Minibinder design against phosphopantetheine adenylyltransferase

The target was phosphopantetheine adenylyltransferase from Alphaproteobacteria.

Target sequence: MKIGLYPGTFDPITYGHMDIISRAVKLVDKLVIGVAVNESKGPLFSVEERVEMVLQETAEFAKDAVIEAKPFNNLLIHFADQCNAHAIVRGLRAVSDFEYEFQMVAMNQKMDSSIETVFLMADPEHQAVSSRLVKEIARLDGDIDLFVPDGVSQRLYAKYGKTK

Starting binder: MKRFRVKFEGEGVRVSLYVNEDRLKEVLRRFPDAVEVKREKDYRIFRFVYEGLPIVMAVYLLPPR

Structure prediction before any mutation:
């Protein structure tokens, strides 16, 4: 059984994340979506809300692999071991992201030489916008429908006391 | 699909990249010292050095959208 781990904060999940997930489910039998707790970063959504959104928005991809969403608050390589994952999936938005990622791969391979890191490059149309930017646009009454699914959009505006 | 591991001697940070042809051209343009050291039916292997890190990159081509 091939198990892959796709880690992130998902605060919230975006079409960019969903693009990577839609590709990752074709490479593994099971994809664990690791939701980083990241309490010190002050995420807008609770980890429970983020896990819920991830499962709701990725249900359509479950035809290709088993999908789980699990919170984690420990070192990524240790969480991968707990999940029996032998592949860490990373999404790349731009070639410049690659350079940061090489240093992280080197570190992870020193800690566990059996771990595989798999990079998936997103479609260009999803590459420019992070969850942080999406939140900022929503806070300022901008339209975010291009970047997140309707269910996520509604939850995001609700966090700022807004309706769409 | 079997796990891929590079089978040649030497140090290197090993990565796998799933990418379409146009994006691969963009990646190789960014790393012009990359040398294709192996080509198989399903993947190609490139070597290069990035800021002192010897990189071994296995590339799997995705079909067009």
């Amino acid at each position: 059984m091939k198990i892959g781990l796709y880690p992130g904060t998902f605060d919230p999940i975006t079409y960019g994340h969903m693009d990577i997930i839609s590709r990752a489910v074709k490479l593994v039998d099971k994809l664990v979506i690791g939701v980083a707790v990241n309490e010190s970063k002050g995420p807008l959504f609770s980890v429970e809300e983020r896990v819920e959104m991830v499962l709701q928005e990725t249900a359509e991809f479950a035809k290709d692999a088993v999908i789980e969403a699990k919170p984690f608050n420990n070192l990524l390589i240790h969480f991968a071991d707990q999940c029996n994952a032998h592949a860490i999936v990373r999404g790349l938005r731009a070639v410049s992201d690659f350079e940061y990622e090489f240093q992280m791969v080197a570190m992870n391979q020193k800690m566990d030489s059996s771990i595989e890191t798999v990079f998936l490059m997103a479609d260009p149309e999803h590459q420019a916008v992070s969850s942080r930017l999406v939140k900022e646009i929503a806070r300022l009454d901008g339209d975010i429908d291009l970047f997140v699914p309707d269910g996520v959009s509604q939850r995001l505006y609700a966090k700022y006391g807004k309706t769409k | 699909m079997k796990r891929f591991r590079v089978k040649f001697e030497g140090e290197g940070v090993r990565v796998s990249l799933y990418v379409n042809e146009d994006r691969l051209k963009e990646v190789l343009r960014r790393f012009p010292d990359a040398v294709e050291v192996k080509r198989e039916k399903d993947y190609r292997i490139f070597r290069f050095v990035y800021e002192g890190l010897p990189i071994v990159m296995a590339v799997y081509l995705l079909p067009p959208r």

All structures and binding outcomes here were predicted by computer rather than measured.

When R5Y and F48Q went into the binder in round 1, predicted affinity fell sharply. Binder R5 had hydrogen-bonded to the backbone of target S113, and binder F48 had rested against target F102. The variant could not be placed reliably on the target. Losing either contact might have mattered, but the swaps were not tested separately.

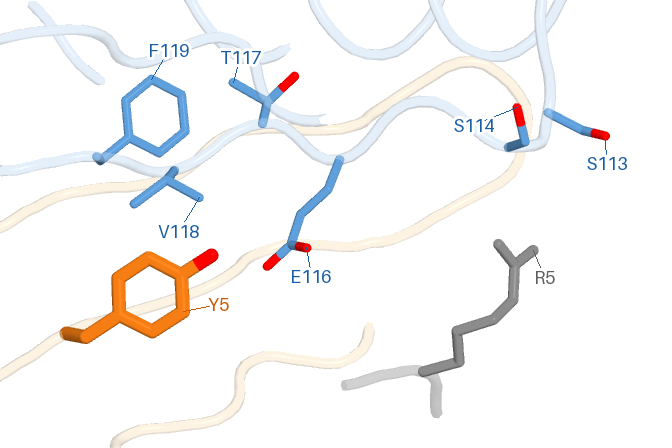
R5Y overlaid on the parent's pose near target S113 and E116, with the old side chain gray, the new one orange and target residues blue. These views use one predicted model apiece and draw its polar contacts as dashes; a bond that most other predictions lack is treated as absent in the text.

With the binder carrying Y18L in round 2, expected affinity dropped steeply. Y18, in the binder's second strand, had lain against target L27, V118 and L120 while pairing its backbone with target F119. No trustworthy complex emerged with leucine, suggesting that this greasy patch needed the broad ring.

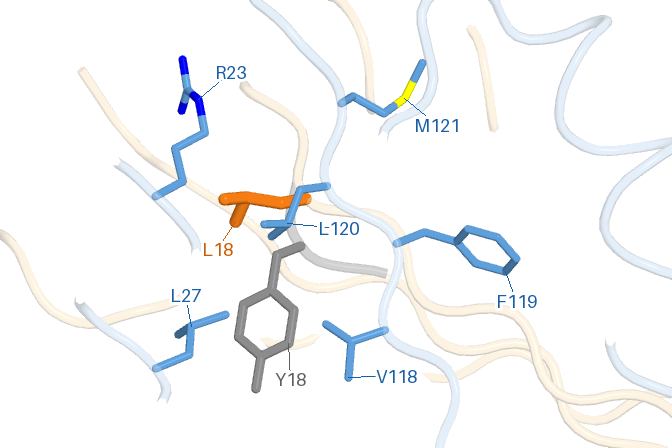
Y18L overlaid on the parent's pose, with target L27, V118, F119 and L120.

Round 3 tried V19A, which improved predicted binding. Binder V19 had packed against target M121, which alanine only grazed. Elsewhere, binder F4 met target E116, binder L53 met target A106, and binder R14 gained a hydrogen bond to the backbone of target I115. The smaller side chain may have let the strand settle more comfortably. V19A entered the parent sequence, the best design so far.

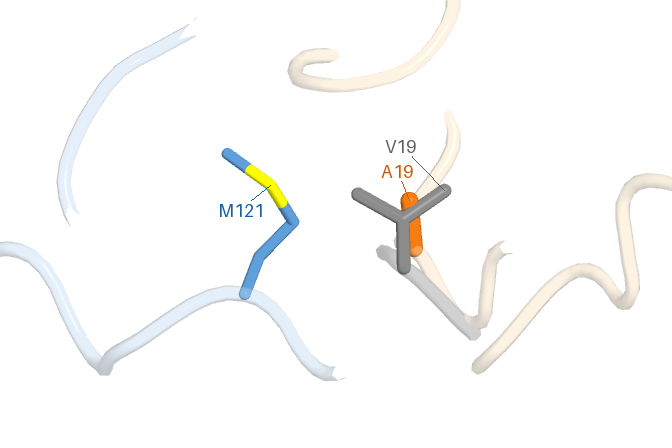
V19A beside target M121.

Relative to the parent sequence, R14D with R65V in round 4 was predicted to bind far worse. Binder R14 had hydrogen-bonded to target Q109 and the backbone of target S113 and I115. The binder's terminal R65 had formed a salt bridge with target D123, despite lying near the like-charged target R23. The variant had no dependable placement, and either lost arginine could have been responsible.

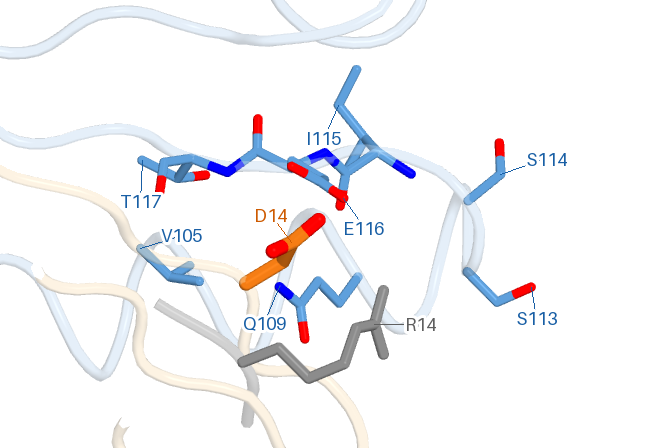
R14D overlaid on the parent's pose, with target Q109, S113, I115 and E116.

Once the binder acquired K2D and R3A in round 5, the modelled complex was much less stable, with no clear binding arrangement. Both original residues had only brushed target K26 and L27. The swaps made the binder's N-terminus more negative, but such faint contacts did not explain the loss.

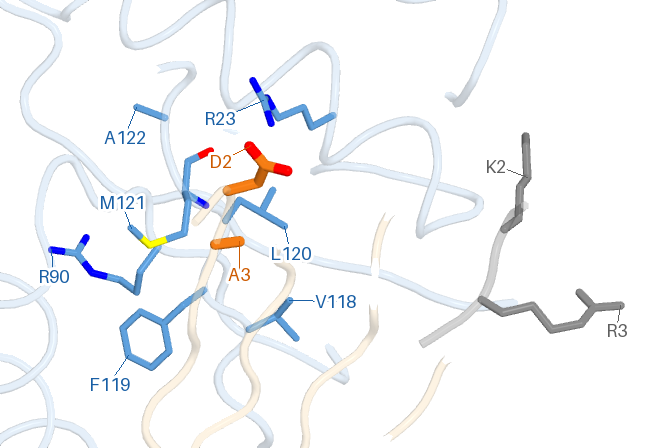
K2D and R3A overlaid on the parent's pose, with target R23 and V118 to A122.

In round 6, R14L with Y50P appeared to impair predicted binding. At binder position 14, leucine lost arginine's hydrogen bonds and scarcely reached target V105 and Q109. Binder Y50 had covered target E99 and F102, whereas proline kept only F102. Proline also lacks a backbone NH and may have disturbed the binder's fourth strand, so both swaps were plausible causes.

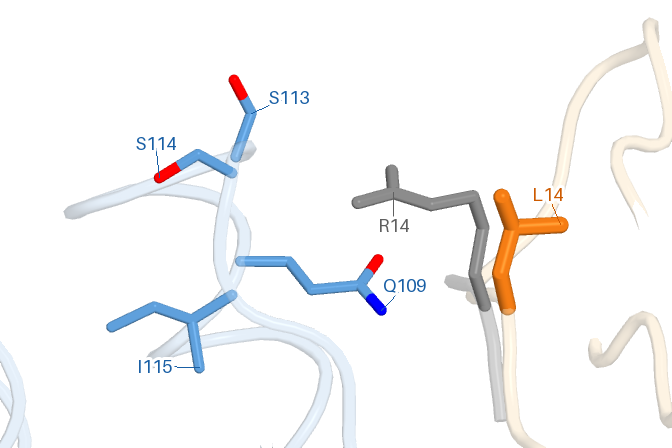
R14L with target Q109, S113, S114 and I115.

Putting K2I and V6L into the binder in round 7 lowered predicted affinity greatly. Binder K2 had skimmed target K26 and L27, and binder V6 target E116, while neither replacement held a lasting contact. Binder F4 also left target E116, and binder R14 lost its bond to target I115, hinting at an indirect effect.

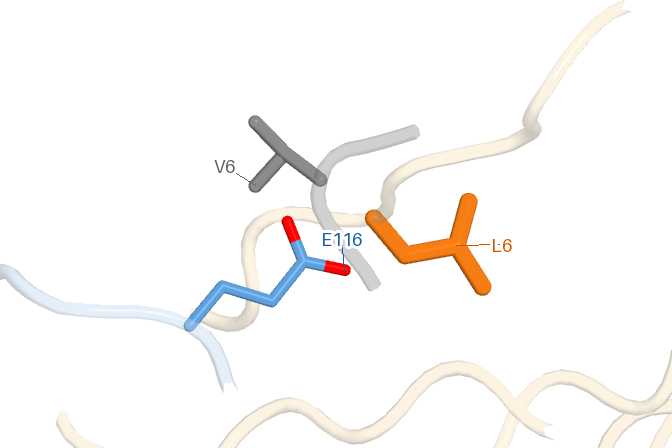
V6L near target E116.

When the binder carried F31I and Y50F in round 8, its expected affinity declined. Binder position 31 traded target E99 and F102 for F98, while binder F50 kept tyrosine's partners and added target Q103. Binder V13 slipped from target V105 and A106 toward Q109. Poorer hydrophobic coverage may have outweighed a new salt bridge between binder R5 and target E116.

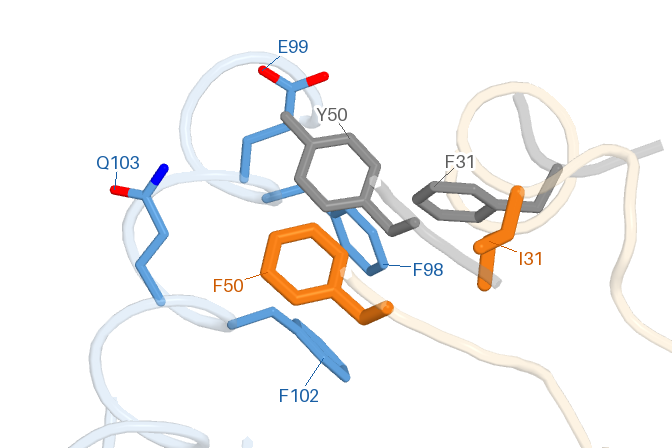
F31I and Y50F with target F98, E99, F102 and Q103.

Round 9 tried M1E and A58S, which worsened predicted binding. Glutamate gave up binder M1's light touch on target K26 and L27, and binder position 58 had no consistent target contact either way. The contacts offered little explanation.

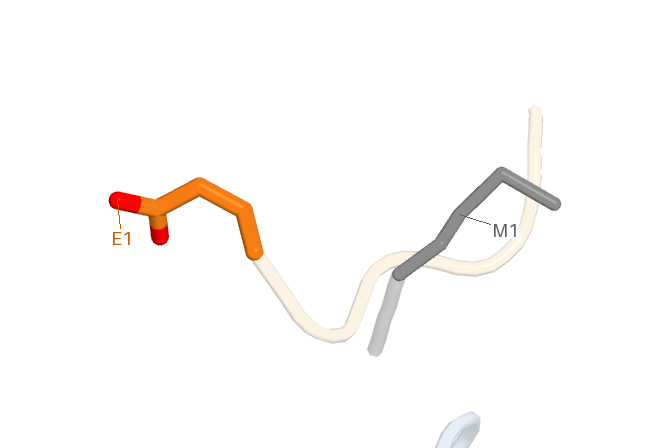
M1E with the old binder overlaid on the new pose and no target residue near enough to draw.

Compared with the parent sequence, E26V with R30M in round 10 was predicted to bind less well. In the binder's helix, E26 had leaned on target V95, a contact that valine lost. Methionine at binder position 30 kept target V95 and added F98, but could not reproduce arginine's salt bridge with target E99. The extra hydrophobic contact seemingly did not repay these losses.

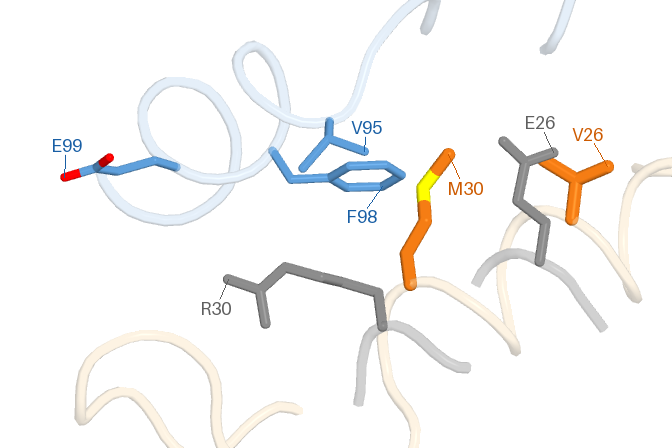
E26V and R30M with target V95, F98 and E99.

After the binder acquired R23N and K38E in round 11, the computed complex was more stable. Binder R23 had packed against target M121, whereas asparagine lightly touched target V95 and M121. Binder position 38 made no regular target contact before or after. The binder shifted, bringing its F8 onto target F98 and F102 and its R5 into a salt bridge with target E116, while its F4 left target A87 and E116. This new seating may have supplied the gain. Both swaps were carried forward.

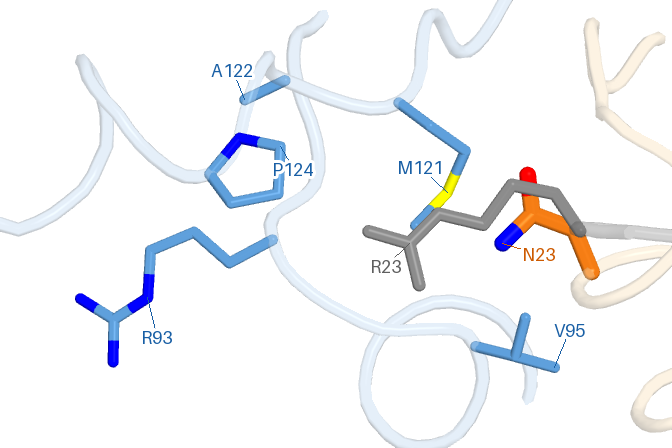
R23N with target R93, V95 and M121.

V15I with E26K appeared to weaken predicted binding in round 12. At binder position 15, isoleucine kept valine's contacts with target F98, V105 and F119 and added F102, while binder K26 mostly let go of target V95. The binder moved, and its F8 came off target F98 and F102. Added bulk at position 15 may have crowded F8, although the charge reversal could also have contributed.

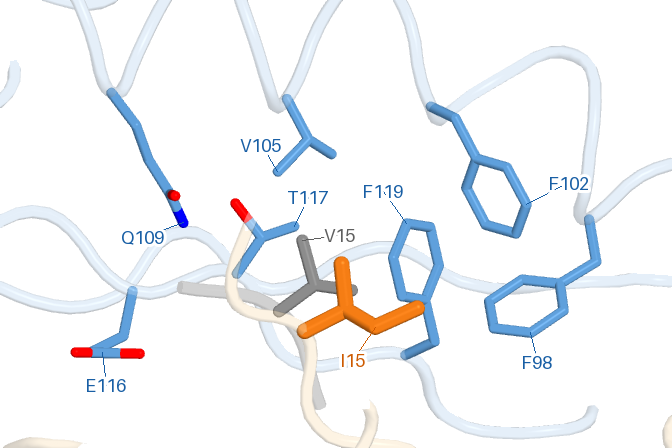
V15I with target F98, F102, V105 and F119.

When R14F went into the binder in round 13, predicted affinity fell a long way. Binder R14 had hydrogen-bonded to the backbone of target S114, lain along target E116 and paired backbones with target T117. Phenylalanine made only a backbone hydrogen bond to target Q109, and in the shifted complex binder F8 lost both aromatic partners. Together with the aspartate and leucine variants, this suggested that the target's loop favored a long hydrogen-bond donor.

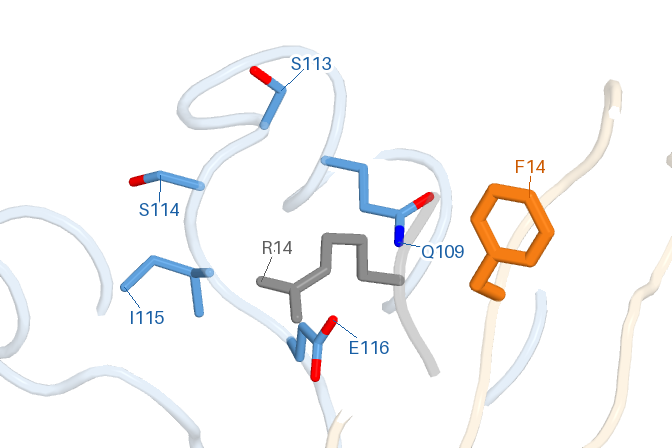
R14F with target Q109, S113, S114, I115 and E116.

With I55E in the binder in round 14, expected affinity was far lower. Binder position 55, in the fifth strand, touched target F102 before and after, but a carboxylate was probably costly to bury against that ring. The binder changed position, losing its F8 contacts and its R5 salt bridge.

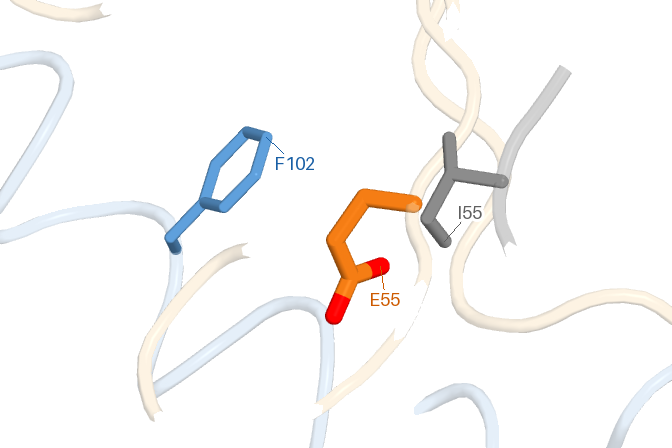
I55E beside target F102.

Round 15 tried N23K, which greatly worsened predicted binding. Lysine packed against target M121 more fully than asparagine had, much like the binder's original arginine. The binder shifted, however, again losing its F8 contacts and its R5 salt bridge. A long, positive side chain here seemed to disfavor the seating reached in round 11.

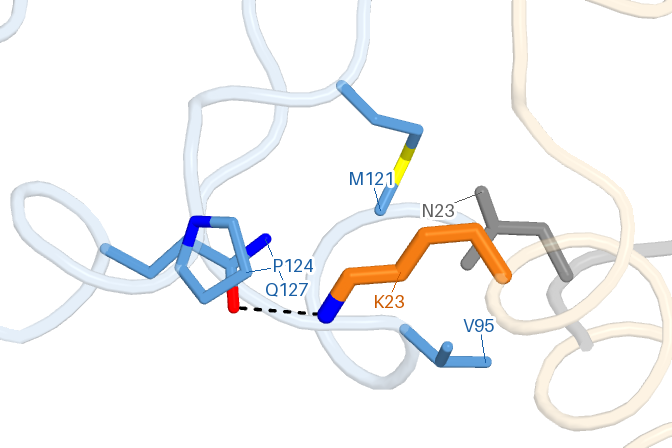
N23K with target V95, M121, P124 and Q127.

Relative to the parent sequence, R3Q with L61P in round 16 was predicted to bind better. Neither binder position held a persistent target contact before or after. Binder R65 newly packed against target R23, but the contacts did not clearly account for the gain. Both swaps were kept.

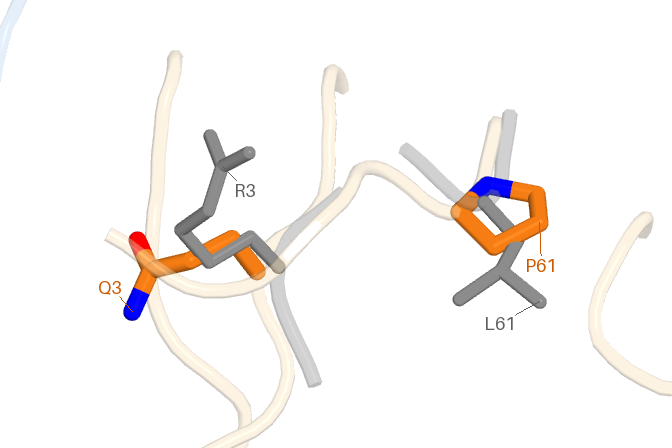
R3Q and L61P, with no target residue near enough to draw.

The round 16 design was the best overall. It carried R3Q, V19A, R23N, K38E and L61P, had a confidently modelled interface, and was predicted to bind far better than the starting binder.

Final binder: MKQFRVKFEGEGVRVSLYANEDNLKEVLRRFPDAVEVEREKDYRIFRFVYEGLPIVMAVYPLPPR

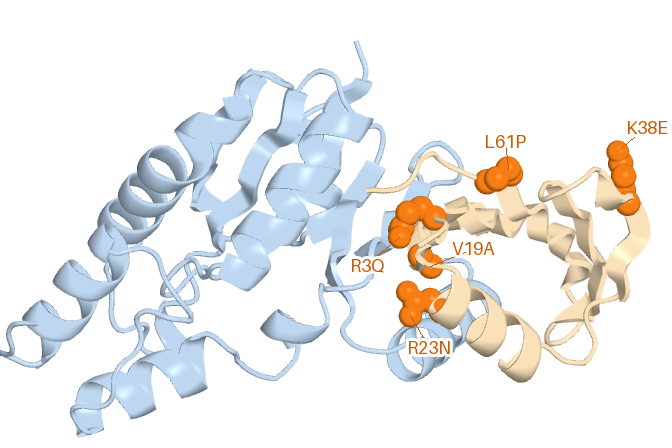
The final complex, with the target pale blue, the binder pale orange and side chains that differ from the start as orange spheres.

Overall, the predictions favored a binder strand that paired its backbone with target T117, F119 and M121. Along it, they favored arginine at binder position 14 beside the target's S113 loop, hydrophobic residues at 13, 15 and 17, tyrosine at 18 against target L27, V118 and L120, and a small residue at 19. Target F98 and F102 formed a hydrophobic center, covered in the best design by binder F8, V15, F31, Y50 and I55. Around the edge, binder R5, R30 and R65 formed salt bridges with target E116, E99 and D123, though none was tested alone.

The predictions disfavored charge at binder position 55, a long positive residue in place of asparagine at 23, leucine at 18, and phenylalanine at 14, where aspartate and leucine also fared poorly in paired swaps. Extra local contact was no guarantee of better predicted binding, especially when the binder shifted and its F8 left the target's two phenylalanines.